# Refining an antibody Fv against ribosomal protein uL24

The target is large ribosomal subunit protein uL24 from a Planctomycetaceae bacterium.

Target sequence: MAIRIKVGDMVKVLAGDDREEGRVTSINHATRMVVVEGMNKVKKSVRRSQKNPRGGKLDKEMPLPISRVQFLCPSCGKGTRLGARVNADKSKVRHCKKCKWEEEISPARSN

Starting heavy and light chains, each numbered sequentially: VH: EVHLVESGGGLVQPGRSLRLSCAASGFTFSSYWMHWVRQAPGKGLEWVSDINPQSDFIGYADSVKGRFTVSRDNAKNSLYLQMNSLRGEDTAIYYCAKGAVVTHYGSGLAMAVWGQGTTVTVSS VL: DIQMTQSPILLSASVGDRVTITCRASQSVNYFLNWYQQRTNGSPRLLIYAADRLHSGVPSRFSGSGSGTDFTLTINSLQPDDEADYYCQQSFGGDPVTFGAGTRLEIK

Folding the sequences together gives this model.
């Protein structure tokens, strides 16, 4: 299925009883993984170099499966799955399934 | 040119029914939210109802819930408002309006084009 | 429901003036706020959408600002044809659409 979430969207990360929100910074369409700002951090060891003369562990945001996030609608404030439609004039729209919010994602085409 | 033409208004007694129609032309009707907005004599605008392109998301003002039903026929480029159990306070000009789609911030469903209105008078 | 309060109810000004009309929401509507003009015996006309975006074909002397609960419509260099009623309207998702009660702008 097509990924309807875009880079720059606010999303709600679904994890146990704790729910956290963040902005999508990257999407891998082939693996269906997303990176969310401030989420899923791991420490990555770096060796000493001219770039990192002290070395040590740095945080790195790791990808999450897209099934673990929901779009956070700016109009109703709820986590939602996005719908999509292709209109008769070939314009494409994504929309909230819980409220009236929608956004054109590609414009109408001339016949 | 986008045109919306309302019809079906008239004088009716309280408790009776009317069906308003809105004929649309000059745009792809099936792509847009449609709205009904009314204006009582000498008063401001009051949203009545809206309906999305697929008719699977519909809203009503509390003042009309249970009495009014919005529908659309995309094959006929037409929007309808069935008004049952009419009251004096339903007396108004009823406007049909076409929603807009905004590409940058998502849609707040601004009402970009309005018809001329059709007058409904509910009186004994 | 989200109540929209407009002020002033009546505004009288001269051609060339800069005028402002305010709209306050009873709770945040984010940027989901639109402005309409209605001339005597006319249908409403969209001026501003998404709080501050000028609708196509509207003169650039109209502008909007604000977010959350407090919004302003500004008309720079008032023209005779600007005599009208003005309405704000919110369409914040999940809630019914509501309009302000309107502001009548009269030209001296």
């Amino acid at each position: 299925m097509a990924i309807r979430i875009k880079v720059g969207d606010m999303v709600k990360v679904l994890a146990g009883d704790d729910r956290e929100e963040g902005r999508v910074t990257s999407i891998n369409h082939a693996t269906r993984m997303v990176v969310v700002e401030g989420m899923n951090k791991v420490k990555k060891s770096v060796r000493r170099s001219q770039k990192n003369p002290r070395g040590g562990k740095l945080d790195k945001e790791m990808p999450l499966p897209i099934s673990r996030v929901q779009f956070l609608c700016p109009s109703c404030g709820k986590g939602t799955r996005l719908g999509a439609r292709v209109n008769a004039d070939k314009s494409k729209v994504r929309h909230c399934k819980k409220c009236k919010w929608e956004e054109e994602i590609s414009p109408a085409r001339s016949n | 040119e986008v045109h919306l033409v309302e019809s079906g208004g008239g004088l009716v007694q309280p408790g009776r029914s009317l069906r308003l129609s809105c004929a649309a032309s000059g745009f792809t009707f099936s792509s847009y939210w449609m709205h009904w907005v009314r204006q009582a004599p000498g008063k401001g605008l009051e949203w009545v109802s809206d309906i999305n392109p697929q008719s699977d998301f519909i809203g009503y003002a509390d003042s009309v819930k249970g009495r009014f039903t919005v529908s659309r026929d995309n094959a006929k480029n037409s929007l309808y408002l069935q008004m049952n159990s009419l009251r004096g306070e339903d007396t108004a000009i009823y406007y049909c309006a076409k929603g807009a789609v905004v590409t940058h911030y998502g849609s707040g469903l601004a009402m970009a084009v309005w018809g001329q209105g059709t007058t409904v008078t509910v009186s004994s | 429901d989200i109540q929209m309060t407009q002020s002033p109810i009546l505004l009288s000004a001269s051609v060339g003036d800069r005028v402002t009309i305010t709209c306050r929401a009873s709770q945040s509507v984010n940027y989901f706020l639109n402005w309409y003009q209605q001339r005597t015996n006319g249908s409403p006309r969209l001026l501003i959408y998404a709080a501050d975006r000028l609708h196509s074909g509207v003169p650039s002397r109209f502008s909007g600002s604000g977010s959350g609960t407090d919004f302003t419509l500004t008309i720079n260099s008032l023209q005779p044809d600007d005599e009208a009623d003005y309405y704000c309207q919110q369409s914040f998702g999940g809630d019914p659409v509501t309009f302000g009660a309107g502001t009548r702008l009269e030209i001296k």

All structures and binding effects here are computed predictions, not measurements.

## Step 1: Heavy Ser30

Heavy serine 30, which grazes target Asn87 and Ala88, is changed to glycine. The variant ranks better and becomes the best design so far. Glycine makes equally little contact, but heavy Thr28 now meets target Ala88, heavy Ser31 hydrogen-bonds to target Asp89, and heavy Trp33 rests against target Glu102. A more flexible backbone may let the loop settle closer.

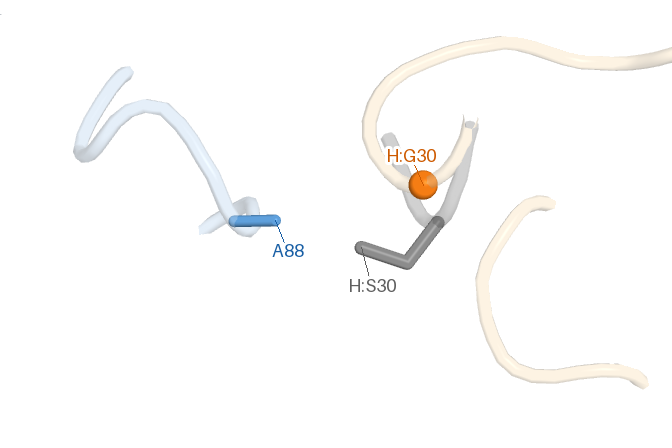
Heavy serine 30 to glycine beside target Ala88, with the old side chain gray, the new orange and the target blue. These views use one predicted model apiece and draw its polar contacts as dashes; the description keeps to bonds found in a majority of the models.

## Step 2: Heavy Gly59

Heavy glycine 59, just brushing target Lys100, is changed to tyrosine. Predicted binding is greatly reduced, and glycine stays. No reliable bound arrangement emerges; the ring may be too bulky here.

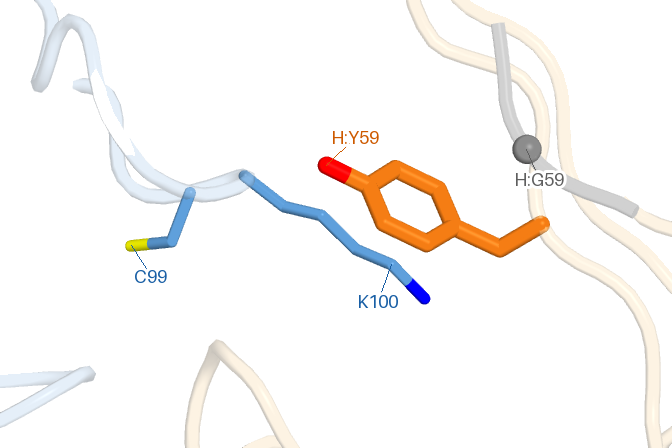
Heavy glycine 59 to tyrosine, with target Cys99 and Lys100.

## Step 3: Heavy Gly30 and Asp50, light Tyr31

This step combines heavy glycine 30 to aspartate, heavy aspartate 50 to arginine and light tyrosine 31 to phenylalanine. Asp50 forms a salt bridge with target Lys100, while the others only skim the target. The variant ranks far worse and is dropped. Its placement is uncertain. Repulsion between arginine and lysine is plausible, but no mutation is isolated.

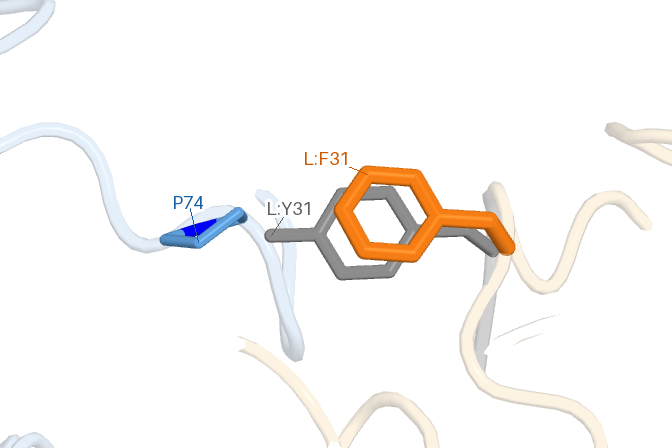
Light tyrosine 31 to phenylalanine near target Pro74, superimposed on the earlier pose.

## Step 4: Heavy Leu109, light Phe32 and Ser91

The mutations are heavy leucine 109 to glycine, light phenylalanine 32 to tyrosine and light serine 91 to threonine. Leu109 lies against target Lys100, Phe32 covers target Pro74, Ser75 and Trp101, and the Ser91 backbone hydrogen-bonds to target Ser75.

The set is predicted to weaken binding and is discarded. Tyr32 keeps Ser75 and hydrogen-bonds to Trp101, but the other contacts fade. Lost nonpolar packing may outweigh the new bond.

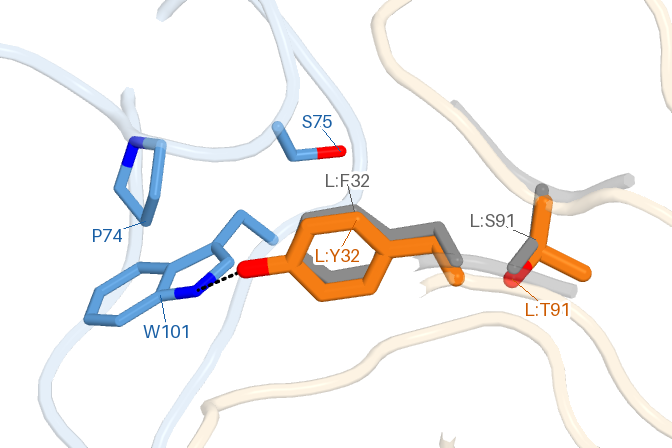
Light phenylalanine 32 to tyrosine and serine 91 to threonine, with target Pro74, Ser75 and Trp101.

## Step 5: Heavy Asp50

Heavy aspartate 50, the charged partner of target Lys100, is changed to tyrosine. This is predicted to be harmful, so aspartate remains. Tyrosine still touches the lysine, which exchanges one light-chain backbone partner for others. These neutral hydrogen bonds apparently cannot replace the salt bridge.

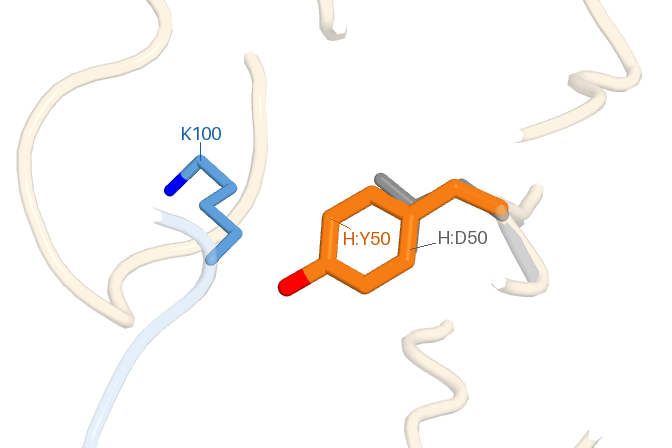
Heavy aspartate 50 to tyrosine, with target Lys100.

## Step 6: Heavy Phe57

Heavy phenylalanine 57, resting on target Lys98 and Cys99, is changed to tryptophan. The mutation is predicted to boost binding and is kept. The larger ring spans target Lys97 through Lys100, probably burying more of this loop, whose lysines have long nonpolar stems. Heavy Val102 also gains packing with target Val93, while heavy Asp50 loses its packing with Lys100.

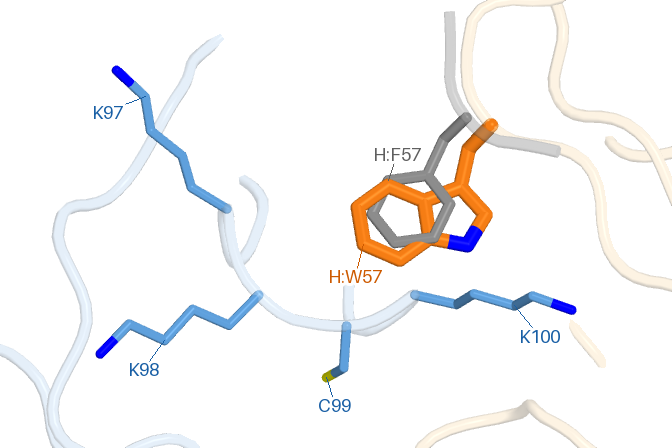
Heavy phenylalanine 57 to tryptophan, with target Lys97 through Lys100.

## Step 7: Heavy Ser31 and Pro53, light Phe92

Heavy serine 31 to glycine accompanies heavy proline 53 to serine and light phenylalanine 92 to leucine. Ser31 touches target Asn87 and hydrogen-bonds to Ala88 and Asp89; Pro53 meets target Arg85; Phe92 covers target Ser75 and Cys76.

Predicted binding is reduced, and none is kept. Gly31 bonds to Arg85 instead, Ser53 scarcely reaches it, and Leu92 loses Cys76. Gains elsewhere, including a salt bridge from light Asp95 to target Lys100, seem insufficient to offset the smaller side chains.

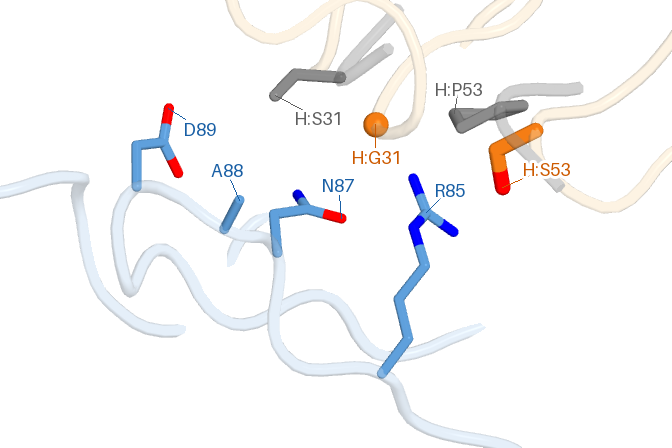
Heavy serine 31 to glycine and proline 53 to serine, with target Arg85, Asn87, Ala88 and Asp89.

## Step 8: Heavy His104

Heavy histidine 104, lying against target Glu103, is changed to arginine. Predicted binding is essentially unchanged, so histidine stays. Arginine touches Glu103 without forming a salt bridge, which may explain why its charge adds little. Heavy Val102 loses contact with target Val93.

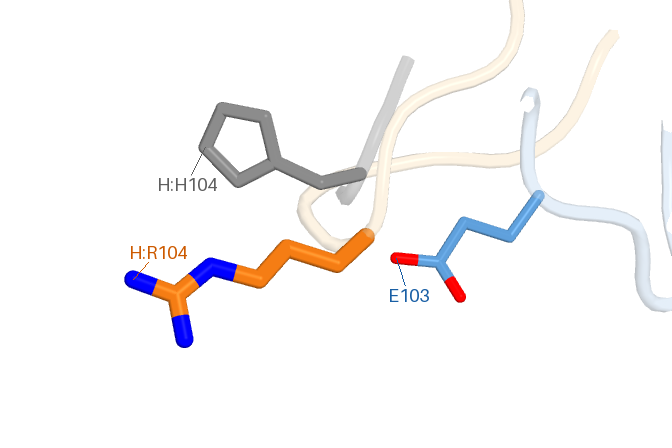
Heavy histidine 104 to arginine, with target Glu103.

## Step 9: Heavy His104

The same neighbour of target Glu103, heavy histidine 104, is changed to lysine. The variant ranks about level with the best design so far and is not adopted. Its contacts mirror those with arginine, suggesting that positive charge alone is insufficient.

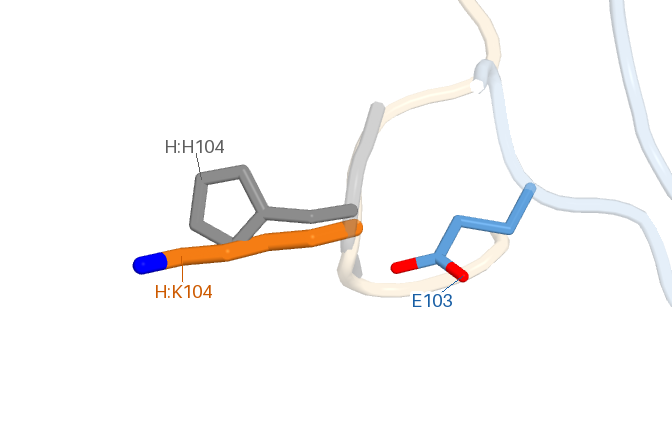
Heavy histidine 104 to lysine, with target Glu103.

## Step 10: Light Phe32

Light phenylalanine 32, covering target Pro74, Ser75 and Trp101, is changed to lysine. This is predicted to diminish binding sharply and is rejected. The complex cannot be modelled confidently, but a patch of proline and tryptophan rings probably accommodates a charge poorly.

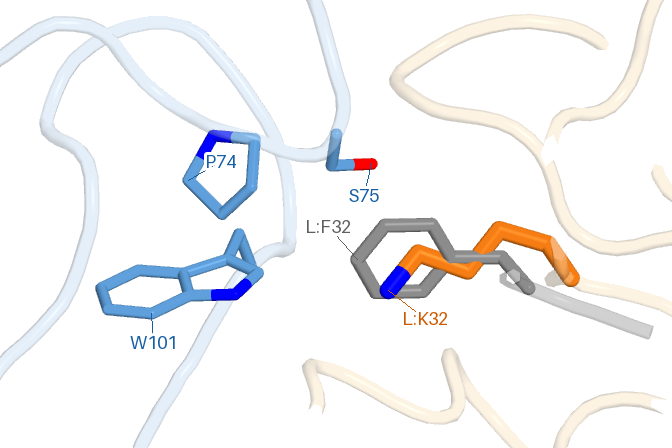
Light phenylalanine 32 to lysine, with target Pro74, Ser75 and Trp101.

## Step 11: Heavy Gly59, His104 and Gly108

The heavy chain receives glycine 59 to serine, histidine 104 to arginine and glycine 108 to proline. Gly59 brushes target Lys100, His104 touches target Glu103, and Gly108 has no consistent partner.

Predicted binding is improved, and all three are carried forward. Ser59 hydrogen-bonds to Lys100, and Pro108 rests against target Glu102. Arg104 now forms salt bridges with target Asp9 and Glu103, despite the nearby positive charge of target Arg94. Since arginine alone makes little difference, the companions may contribute directly or help position it, perhaps through proline stiffening the loop.

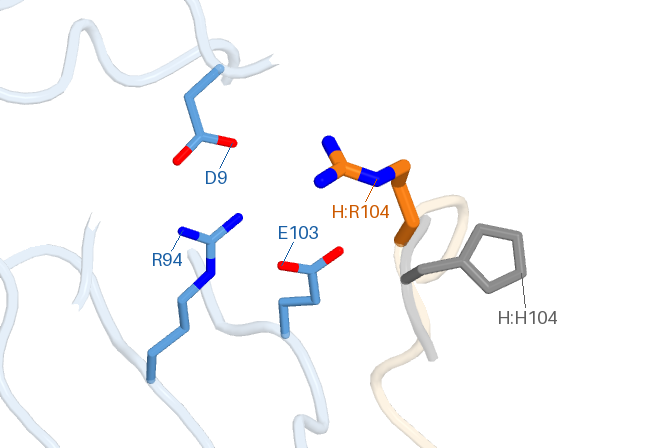
Heavy histidine 104 to arginine, with target Asp9, Arg94 and Glu103.

## Step 12: Heavy Gly30

Heavy glycine 30, in marginal contact with target Ala88, is changed to arginine. The variant ranks far worse, and glycine is retained. Arginine settles against Ala88, but heavy Thr28 loses that contact, heavy Ser31 loses its bond to the target Asp89 backbone, and heavy Gln54 leaves target Arg85. As step 1 suggests, a side chain here may disturb its neighbours.

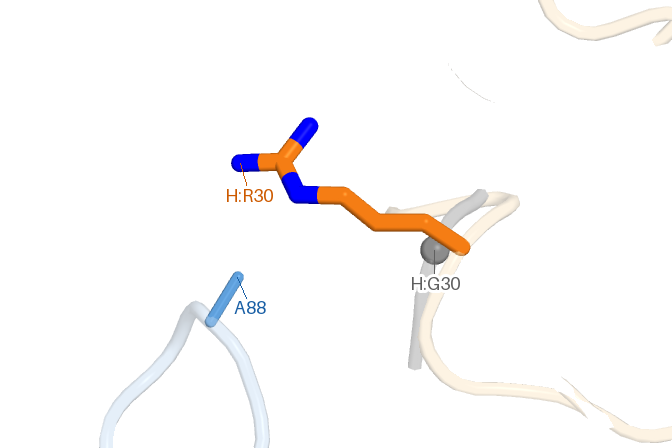
Heavy glycine 30 to arginine, with target Ala88.

## Step 13: Heavy Val102

Heavy valine 102 is changed to asparagine. Valine touches target Glu102 and Glu103 and pairs backbone to backbone with target Glu104. The mutation is predicted to be harmless but brings no clear gain, so valine stays. Asparagine preserves these contacts and adds a hydrogen bond to the Glu102 backbone, perhaps offset by the cost of shedding water.

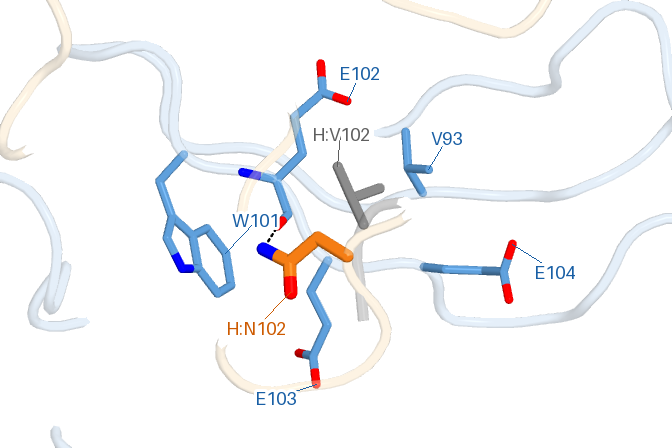
Heavy valine 102 to asparagine, with target Val93 and Trp101 through Glu104.

## Step 14: Heavy Trp33

Heavy tryptophan 33, which touches target Lys100 and Glu102 and hydrogen-bonds to the latter, is changed to tyrosine. This is predicted to weaken binding and is not kept. Tyrosine retains the packing but loses the bond, and contacts made by heavy Thr28, heavy Ser31 and light Gly93 also slip. Tryptophan's ring NH is probably better placed than tyrosine's hydroxyl.

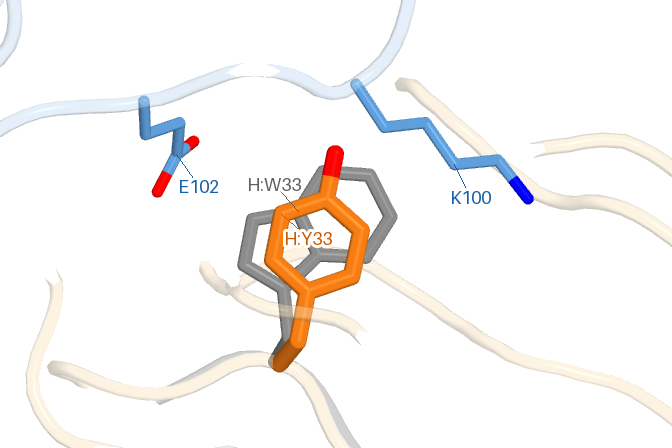
Heavy tryptophan 33 to tyrosine, with target Lys100 and Glu102.

## Step 15: Heavy Ser59, light Phe32 and Phe92

Heavy serine 59 to arginine joins light phenylalanine 32 to methionine and light phenylalanine 92 to lysine. Ser59 bonds to target Lys100, and the rings together cover target Pro74, Ser75, Cys76 and Trp101.

The combination is predicted to be very harmful and is dropped. Without a dependable model of the complex, lost aromatic packing and repulsion near Lys100 remain only possible causes.

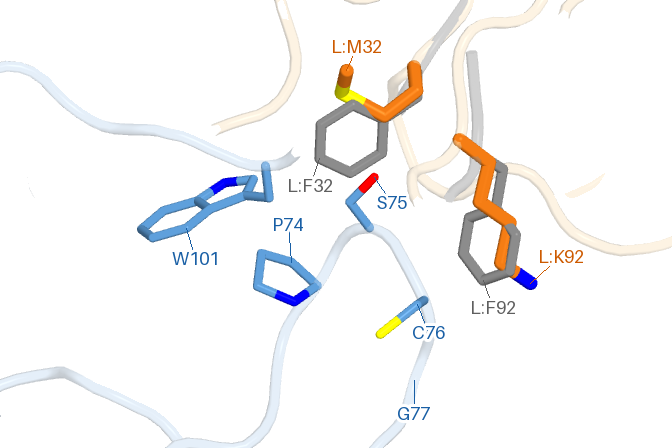
Light phenylalanine 32 to methionine and phenylalanine 92 to lysine, superimposed on the earlier pose, with target Pro74 through Gly77 and Trp101.

## Step 16: Heavy Tyr32 and Arg104, light Asn30

The mutations are heavy tyrosine 32 to tryptophan, heavy arginine 104 to glycine and light asparagine 30 to serine. Tyr32 has no stable target contact, Arg104 pairs with target Asp9 and Glu103, and Asn30 hydrogen-bonds to the target Pro74 backbone.

The variant ranks worse and is set aside. Trp32 gains no partner, while Gly104 and Ser30 only graze the target. Losing the salt bridges and the hydrogen bond may each contribute.

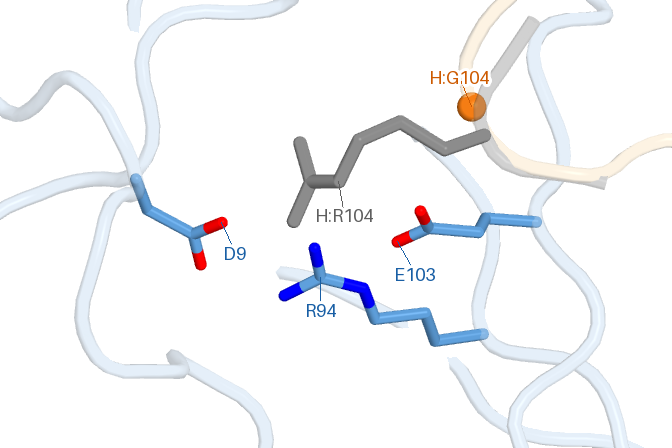
Heavy arginine 104 to glycine, with target Asp9, Arg94 and Glu103.

## The resulting design

The best design overall comes from step 11. Its mutations are all in the heavy chain: serine 30 to glycine, phenylalanine 57 to tryptophan, glycine 59 to serine, histidine 104 to arginine and glycine 108 to proline. It ranks far better than the start, with moderate confidence in its predicted interface.

Final sequences: VH: EVHLVESGGGLVQPGRSLRLSCAASGFTFGSYWMHWVRQAPGKGLEWVSDINPQSDWISYADSVKGRFTVSRDNAKNSLYLQMNSLRGEDTAIYYCAKGAVVTRYGSPLAMAVWGQGTTVTVSS VL: DIQMTQSPILLSASVGDRVTITCRASQSVNYFLNWYQQRTNGSPRLLIYAADRLHSGVPSRFSGSGSGTDFTLTINSLQPDDEADYYCQQSFGGDPVTFGAGTRLEIK

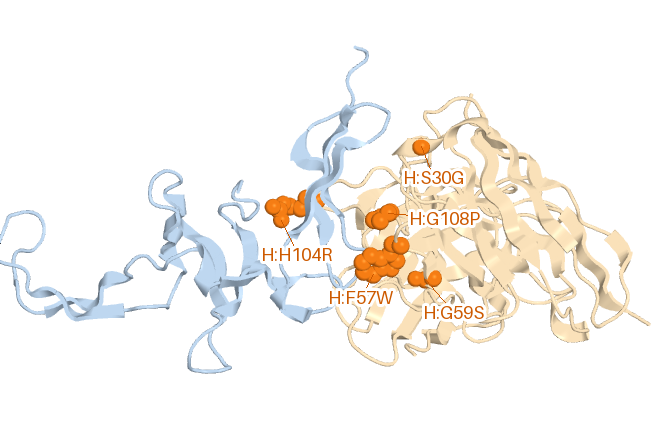
The final complex, with the target pale blue, the binder pale orange and changed side chains as orange spheres.

## What this target wants from a binder

The predictions favor surrounding target Lys100 with an acid at heavy 50 and tryptophans at heavy 33 and 57, with Trp33 also bonding to target Glu102. They favor glycine at heavy 30, apparently freeing Thr28 and Ser31 to engage target Ala88 and Asp89, and a nonpolar ring at light 32 against target Pro74 and Trp101.

With support only from combined mutations, they also favor a small polar residue at heavy 59, leucine at heavy 109, phenylalanine at light 92, and heavy Arg104 alongside Pro108, with the arginine reaching target Asp9 and Glu103.

They argue against bulk at heavy 30 or 59, positive charge at light 32, and giving up either the salt bridge to target Lys100 or tryptophan's hydrogen bond to target Glu102.